The target is a bacterial YdhG-like domain-containing protein.

Target sequence: MNSKVDFYFTKAKTWQQEIEALRTIVLSPDLAEVLKWGCPCYTLEDKNIVLIHTFKEYCALLFFKGSLLKDPKDILVQQTENVQAARQMRFTSLQEINKLKTVIKAYIKEAIAVEKSGQKVEMEKNNGVCYAG

Starting minibinder: ELSKIQIIKLIAAIGIAIDDFQETFESKYKNKGLSDEELAELFVKELIIVLKKSLKEYLKEVKDDDQ

Modelled complex:
Amino acid sequence: MNSKVDFYFTKAKTWQQEIEALRTIVLSPDLAEVLKWGCPCYTLEDKNIVLIHTFKEYCALLFFKGSLLKDPKDILVQQTENVQAARQMRFTSLQEINKLKTVIKAYIKEAIAVEKSGQKVEMEKNNGVCYAG
Amino acid sequence: ELSKIQIIKLIAAIGIAIDDFQETFESKYKNKGLSDEELAELFVKELIIVLKKSLKEYLKEVKDDDQ
């Protein structure tokens, strides 16, 4: 299991330093690292929290319930208009990732808390700025 | 023509899209009094729409990444 995830990083032809930095940041005692859809996925009790994936123009963290995060830095991206809950935090350099390390950890901590609370995606709470009560 | 790497990334996009779709489908049709057959028909119909739209966008990003 972990060796298959290791190969994703060691065999990466693009974004290798960046995704290795992301891996270090997202690893947490609360999260299990597994391979899903060929990508490193970080789960809480088999619930998907965040995933690492790459494209030509960026690498990214995908937050499966990103629409429920407060996103105080306004950095989450809806990849297509039809994605309901998932949101991406996108990166184009190692320096950007290192600068945002604390922000990334805060977003992951919130994503874990959202999952532990049993909160579900609700349409009225996704209409812009949404503060969890 | 899609390369092996492009196909693998497209499969990942499909899996993520299905996971995202399932989250909202249950909420949308919960307590609507639909039979299991009606729900299954709606699931397939709406999933196809979501996948077609999502695949078009993912295909653009995947074709640019032919490493």

All structures and outcomes here are computed by a structural model, so they are plausible predictions that no measurement has confirmed.

## Mutant 1: Asp20→Glu

Binder Asp20, in helix 1, rests against target Val83 and Gln84 and hydrogen-bonds to the backbone of Gln84, Ala85 and Ala86. Lengthening it to glutamate is predicted to diminish binding, so the starting design remains the current lead. The model cannot place this mutant reliably. The charge is unchanged, which suggests that the target loop needs a carboxylate at exactly aspartate's reach.

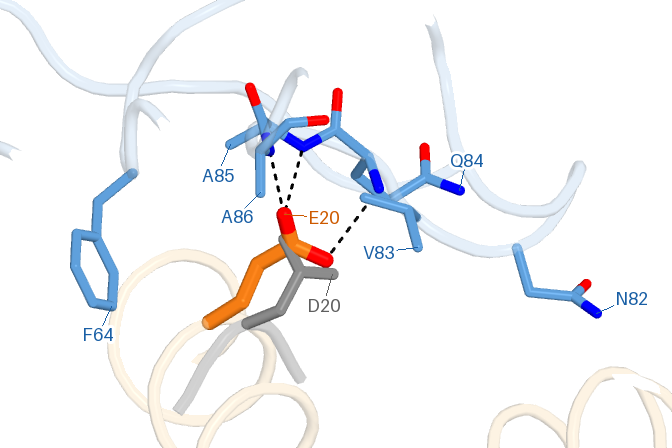
Asp20→Glu beside target Gln84, Ala85 and Ala86, with the old side chain gray, the new one orange and target residues blue. These views use one predicted model apiece and draw its polar contacts as dashes; the text goes by what most predictions agree on, which may be fewer bonds.

## Mutant 2: Asp20→Leu

Leucine replaces the same loop-binding aspartate with a nonpolar side chain of similar shape. The mutant ranks lower than the current lead and has no dependable binding mode. Leucine cannot accept hydrogen bonds through its side chain, probably leaving the target's backbone amides without a partner.

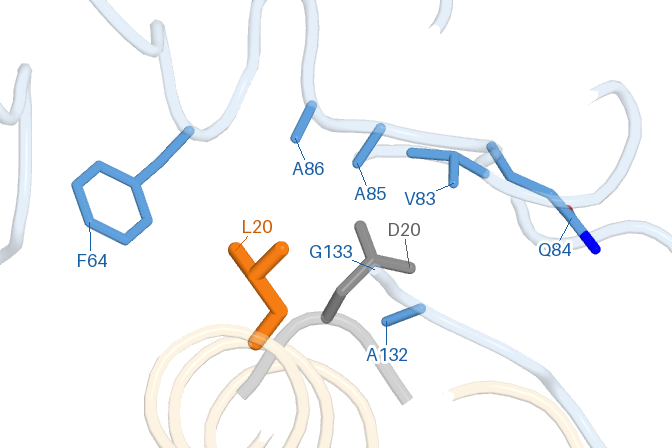
Asp20→Leu near target Phe64 and Val83 through Ala86.

## Mutant 3: Asp19→Tyr

Binder Asp19, in helix 1, lies against target Trp37 and Phe64. With tyrosine there, the design outperforms the start in silico and becomes the current lead. Tyr19 keeps both contacts, adds packing against target Asn48 and hydrogen-bonds to it. A ring with a polar tip likely suits this aromatic patch better than a carboxylate does.

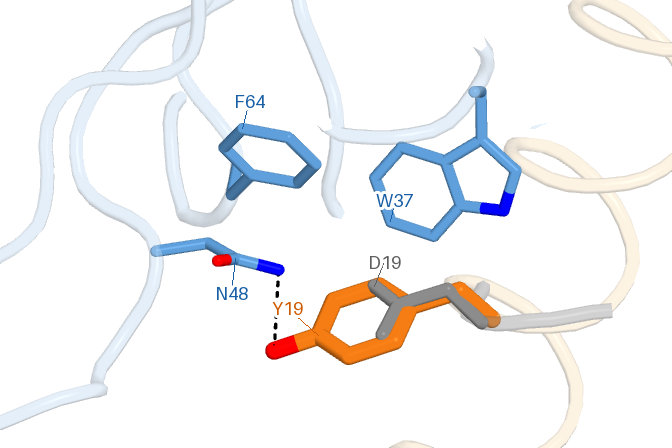
Asp19→Tyr among target Trp37, Asn48 and Phe64.

## Mutant 4: Asp20→Ile + Lys53→Leu + Glu57→His

Binder Asp20 holds the target's Gln84 loop, while Lys53 and Glu57 in helix 2 touch target Asn82 and Thr80, respectively. Replacing all three is predicted to impair binding severely. No trustworthy complex emerges. Losing the aspartate is a plausible cause, though its share cannot be separated from the other mutations.

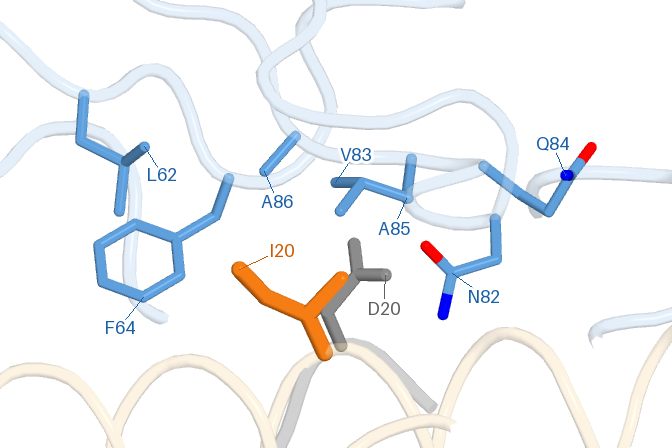
Asp20→Ile near target Leu62, Phe64 and Asn82 through Ala86.

## Mutant 5: Ile49→Lys

Ile49, in binder helix 2, makes no consistent contact with the target. The lysine mutant ranks higher and is carried forward. Lys49 also stays out of the interface, but elsewhere binder Lys28 gains a hydrogen bond to the backbone of target Met123, and the binder's Asp64 backbone gains one to target Lys56. The benefit seems indirect, and local contacts do not explain it.

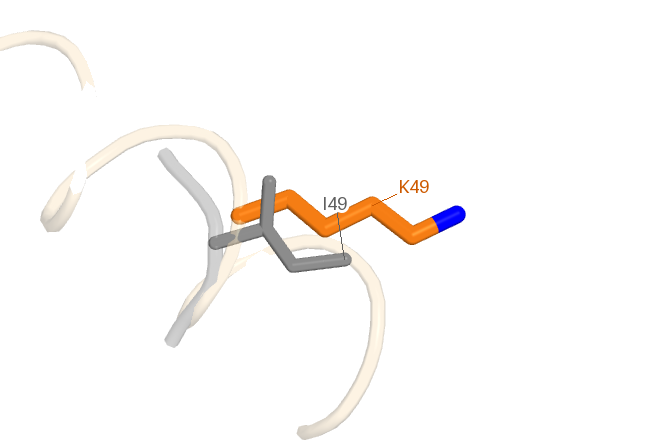
Ile49→Lys, with no target residue near enough to show.

## Mutant 6: Lys9→Glu

Binder Lys9, in helix 1, hydrogen-bonds to both the backbone and side chain of target Thr54. Reversing its charge underperforms the current lead in silico. Glu9 only grazes Thr54, and binder Asp64 loses its bond to target Lys56. Glutamate cannot replace lysine as a hydrogen-bond donor, which apparently outweighs new packing elsewhere against target Phe55, Leu62 and Val83.

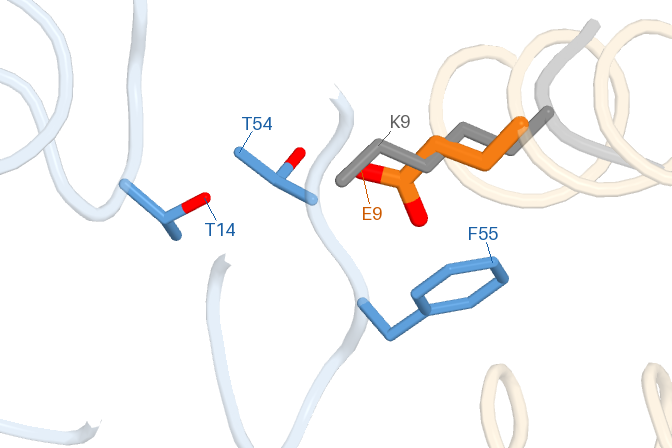
Lys9→Glu beside target Thr14, Thr54 and Phe55.

## Mutant 7: Asp64→Asn

Asp64, in the binder's terminal loop, bonds through its backbone to target Lys56. Neutralizing it leaves predicted binding about the same, and the current lead stands. Asn64 rests against Lys56, while binder Lys28 loses its bond to target Met123. The negative charge appears dispensable.

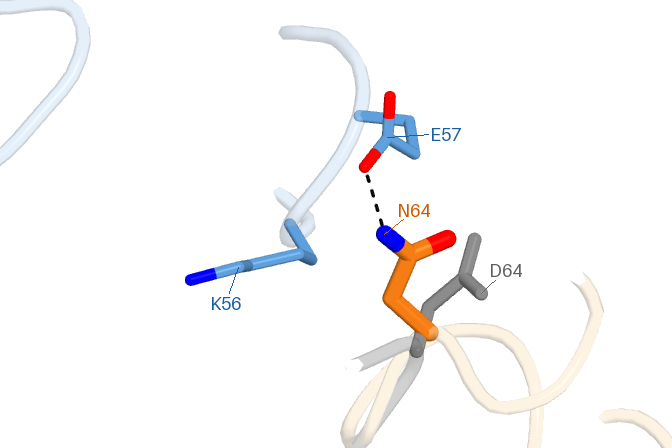
Asp64→Asn beside target Lys56 and Glu57.

## Mutant 8: Ile16→His + Glu61→Asp + Val62→Ser

Binder Ile16, in helix 1, contacts target Trp37 and Leu51. In helix 2, Glu61 lies against target Phe55 and Tyr58, hydrogen-bonds to Tyr58 and the Lys56 backbone, and forms a salt bridge with Arg90. Binder Val62 also touches Phe55. The triple mutant ranks far lower, and its placement is uncertain. Added polarity at hydrophobic contacts and a shorter acid could each contribute.

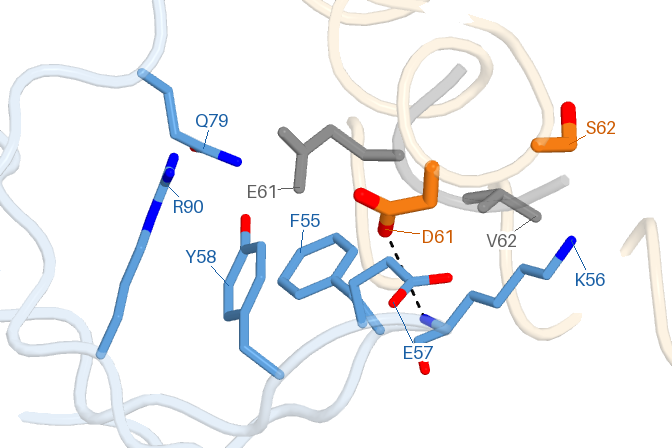
Glu61→Asp + Val62→Ser near target Phe55, Lys56, Tyr58 and Arg90.

## Mutant 9: Asp64→Lys

This mutation reverses the charge of binder Asp64, whose backbone bonds to target Lys56. It ranks about level with the current lead and is not kept. Lys64 makes only glancing contact with Lys56, while binder Ile16 picks up target Leu62. Since acid, amide and amine fare alike, this side chain probably contributes little.

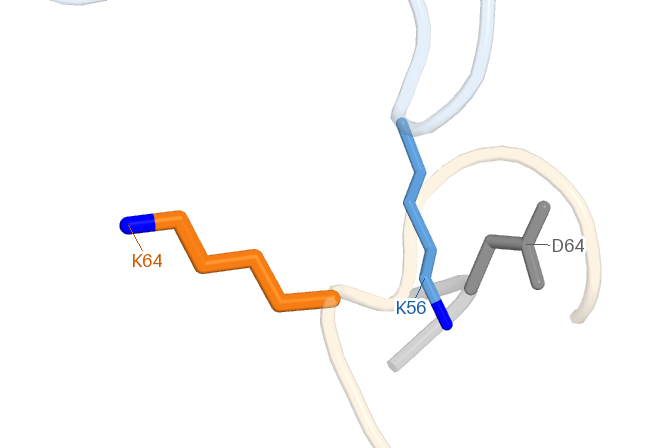
Asp64→Lys near target Lys56, with the old binder overlaid on the new pose.

## Mutant 10: Ser27→Lys

Ser27, in binder helix 1, sits against target Glu122. Lysine here is predicted to diminish binding sharply. It touches target Lys120 as well as Glu122, but binder Thr24 and Lys28 lose their hydrogen bonds to the target's Met123 backbone, and binder Asp64 loses its bond to target Lys56. Extra bulk, or repulsion from Lys120, may dislodge this target loop.

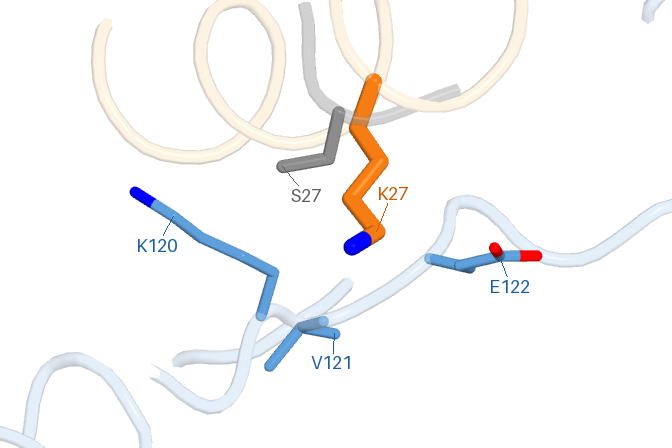
Ser27→Lys alongside target Lys120, Val121 and Glu122.

## Mutant 11: Ala12→Val + Glu23→Asp + Lys53→Arg

In binder helix 1, Ala12 meets target Trp37 and Glu23 brushes target Val121; in helix 2, Lys53 contacts target Asn82. The combination greatly underperforms in silico. The model settles on no reliable arrangement. Valine might crowd Trp37, but no single mutation can be blamed.

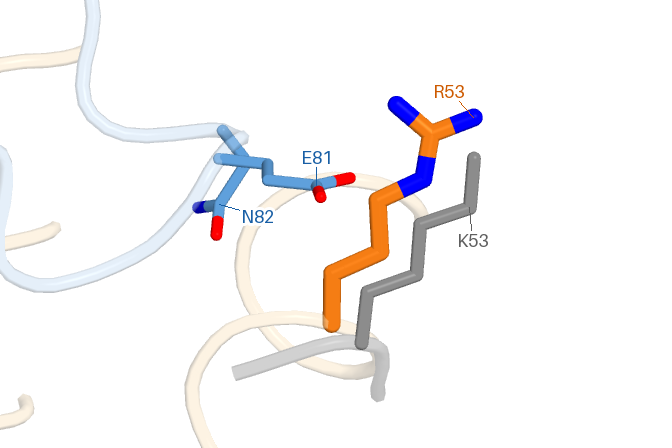
Lys53→Arg beside target Glu81 and Asn82.

## Mutant 12: Glu46→Met

Binder Glu46, in helix 2, scarcely reaches target Met123. Methionine is predicted to boost binding, and this mutant becomes the current lead. Met46 packs against Met123, and binder Ser54 gains a hydrogen bond to target Asn82. A flexible, nonpolar chain is likely a better neighbor for the target methionine than an acid is.

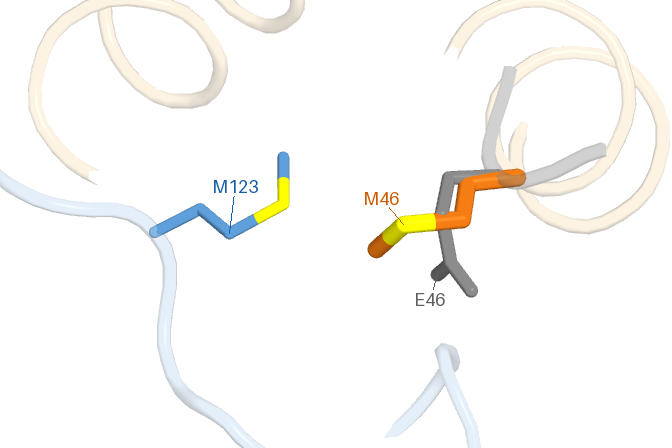
Glu46→Met next to target Met123.

## Mutant 13: Phe25→Ile

Binder Phe25, in helix 1, also leans on target Met123. With isoleucine, the design ranks far below the current lead. Ile25 has no lasting target contact, and the binder shifts. Its Ser27 now engages Met123, but its Phe21 loses packing there and its Thr24 loses the backbone hydrogen bond. The large ring probably helps seat the target methionine.

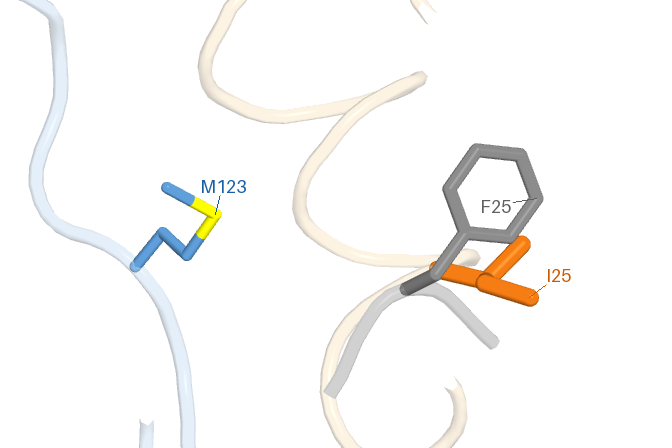
Phe25→Ile next to target Met123.

## Mutant 14: Ala12→Leu

Ala12 presents a methyl group from binder helix 1 to target Trp37. Enlarging it to leucine is predicted to impair binding greatly. Leu12 still touches Trp37, but helix 2 loses hydrogen bonds from Ser54 to target Asn82 and from the Glu61 backbone to target Lys56. The bulk may wedge the binder out of alignment.

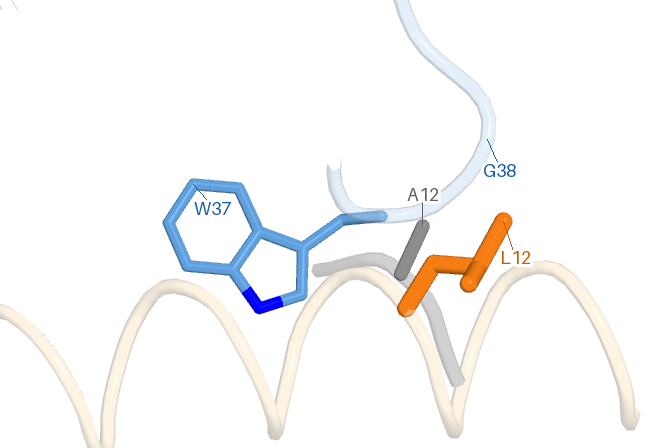
Ala12→Leu beside target Trp37 and Gly38.

## Mutant 15: Lys28→Tyr

In the current lead, Lys28 of helix 1 lies against target Met123. The tyrosine mutant underperforms in silico. Tyr28 keeps that contact, but binder Thr24 loses its backbone bond to Met123, binder Ser27 leaves target Glu122, and binder Ser54 loses its bond to target Asn82. A rigid ring may accommodate the target loop less well than flexible lysine.

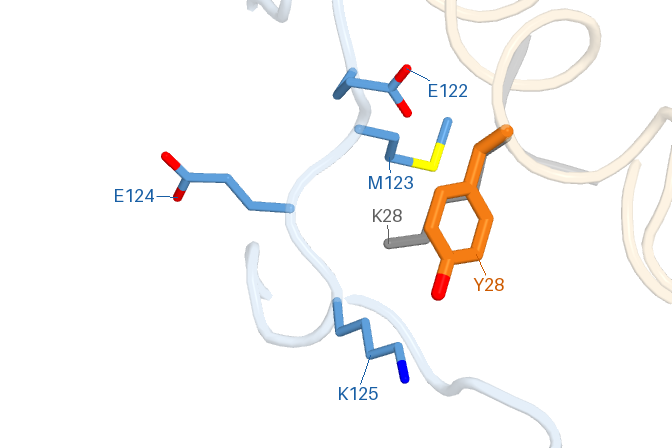
Lys28→Tyr alongside target Glu122 through Lys125.

## Mutant 16: Asp20→His

Histidine replaces the binder aspartate that bonds to the backbone of target Gln84, Ala85 and Ala86. The result ranks far lower and yields no convincing complex. Although histidine can form hydrogen bonds, it presumably lacks the compact shape and negative charge this loop prefers.

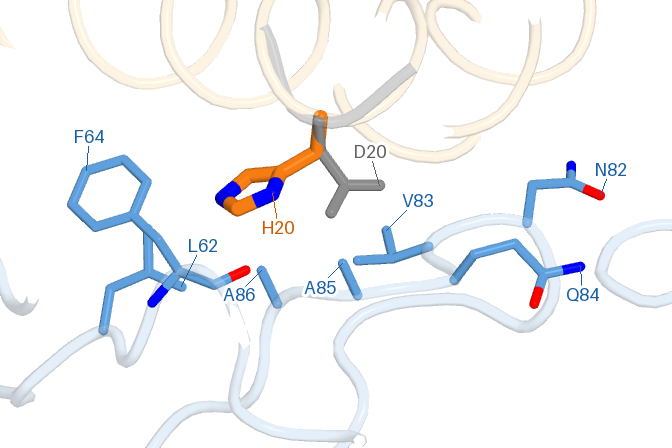
Asp20→His near target Phe64, Gln84, Ala85 and Ala86.

## Mutant 17: Asp36→Lys + Ser54→Asp + Glu57→Lys

All three sit in binder helix 2. Asp36 has no regular target partner, Ser54 hydrogen-bonds to target Thr80 and Asn82, and binder Ser54 and Glu57 both touch Thr80. Together the mutations outperform the current lead in silico and are kept.

Asp54 retains both bonds and adds packing against Asn82, Lys57 still touches Thr80, and Lys36 stays out of the interface. Binder Glu61 gains contact with target Gln79, while binder Met46 loses target Met123. A closer fit to the Thr80 loop may explain the gain, but no mutation is tested alone.

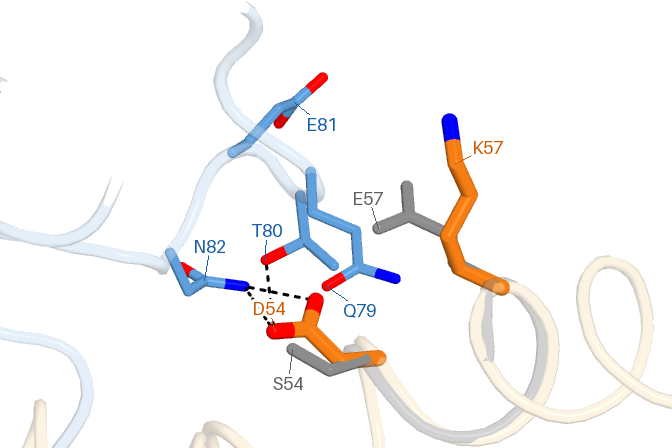
Ser54→Asp + Glu57→Lys beside target Gln79 through Asn82.

## The resulting design

Mutant 17 is the best design overall, carrying Asp19→Tyr + Asp36→Lys + Glu46→Met + Ile49→Lys + Ser54→Asp + Glu57→Lys. It ranks far higher than the start, and its interface is predicted with confidence.

Final sequence: ELSKIQIIKLIAAIGIAIYDFQETFESKYKNKGLSKEELAELFVKMLIKVLKKDLKKYLKEVKDDDQ

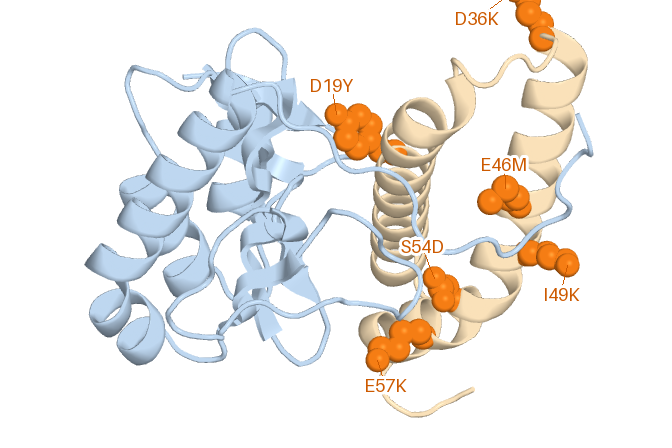
The final complex, with the target pale blue, the binder pale orange and mutated side chains as orange spheres.

## What the target wants

In binder helix 1, the predictions favor aspartate at 20 for the backbone of target Gln84 through Ala86; every replacement tried ranks lower. Around target Trp37, they favor the binder's small Ala12 and aromatic Tyr19, with nonpolar Ile16 between them. Binder Lys9 supplies a donor for target Thr54. Target Met123 is best accommodated by binder Phe25 and flexible Lys28, supported by Phe21, Thr24 and a small Ser27 nearby. Methionine is favored over glutamate at binder position 46, although its contact does not persist.

In helix 2, the favored design places Asp54 against target Thr80 and Asn82, and Glu61 against target Tyr58, Gln79 and Arg90, with binder Val62 on target Phe55. These positions were changed only in combination, so their requirements are less certain.

The predictions argue against bulk at binder position 12, an acid at 9, isoleucine at 25, lysine at 27 and tyrosine at 28. Charge at 64 appears to matter little.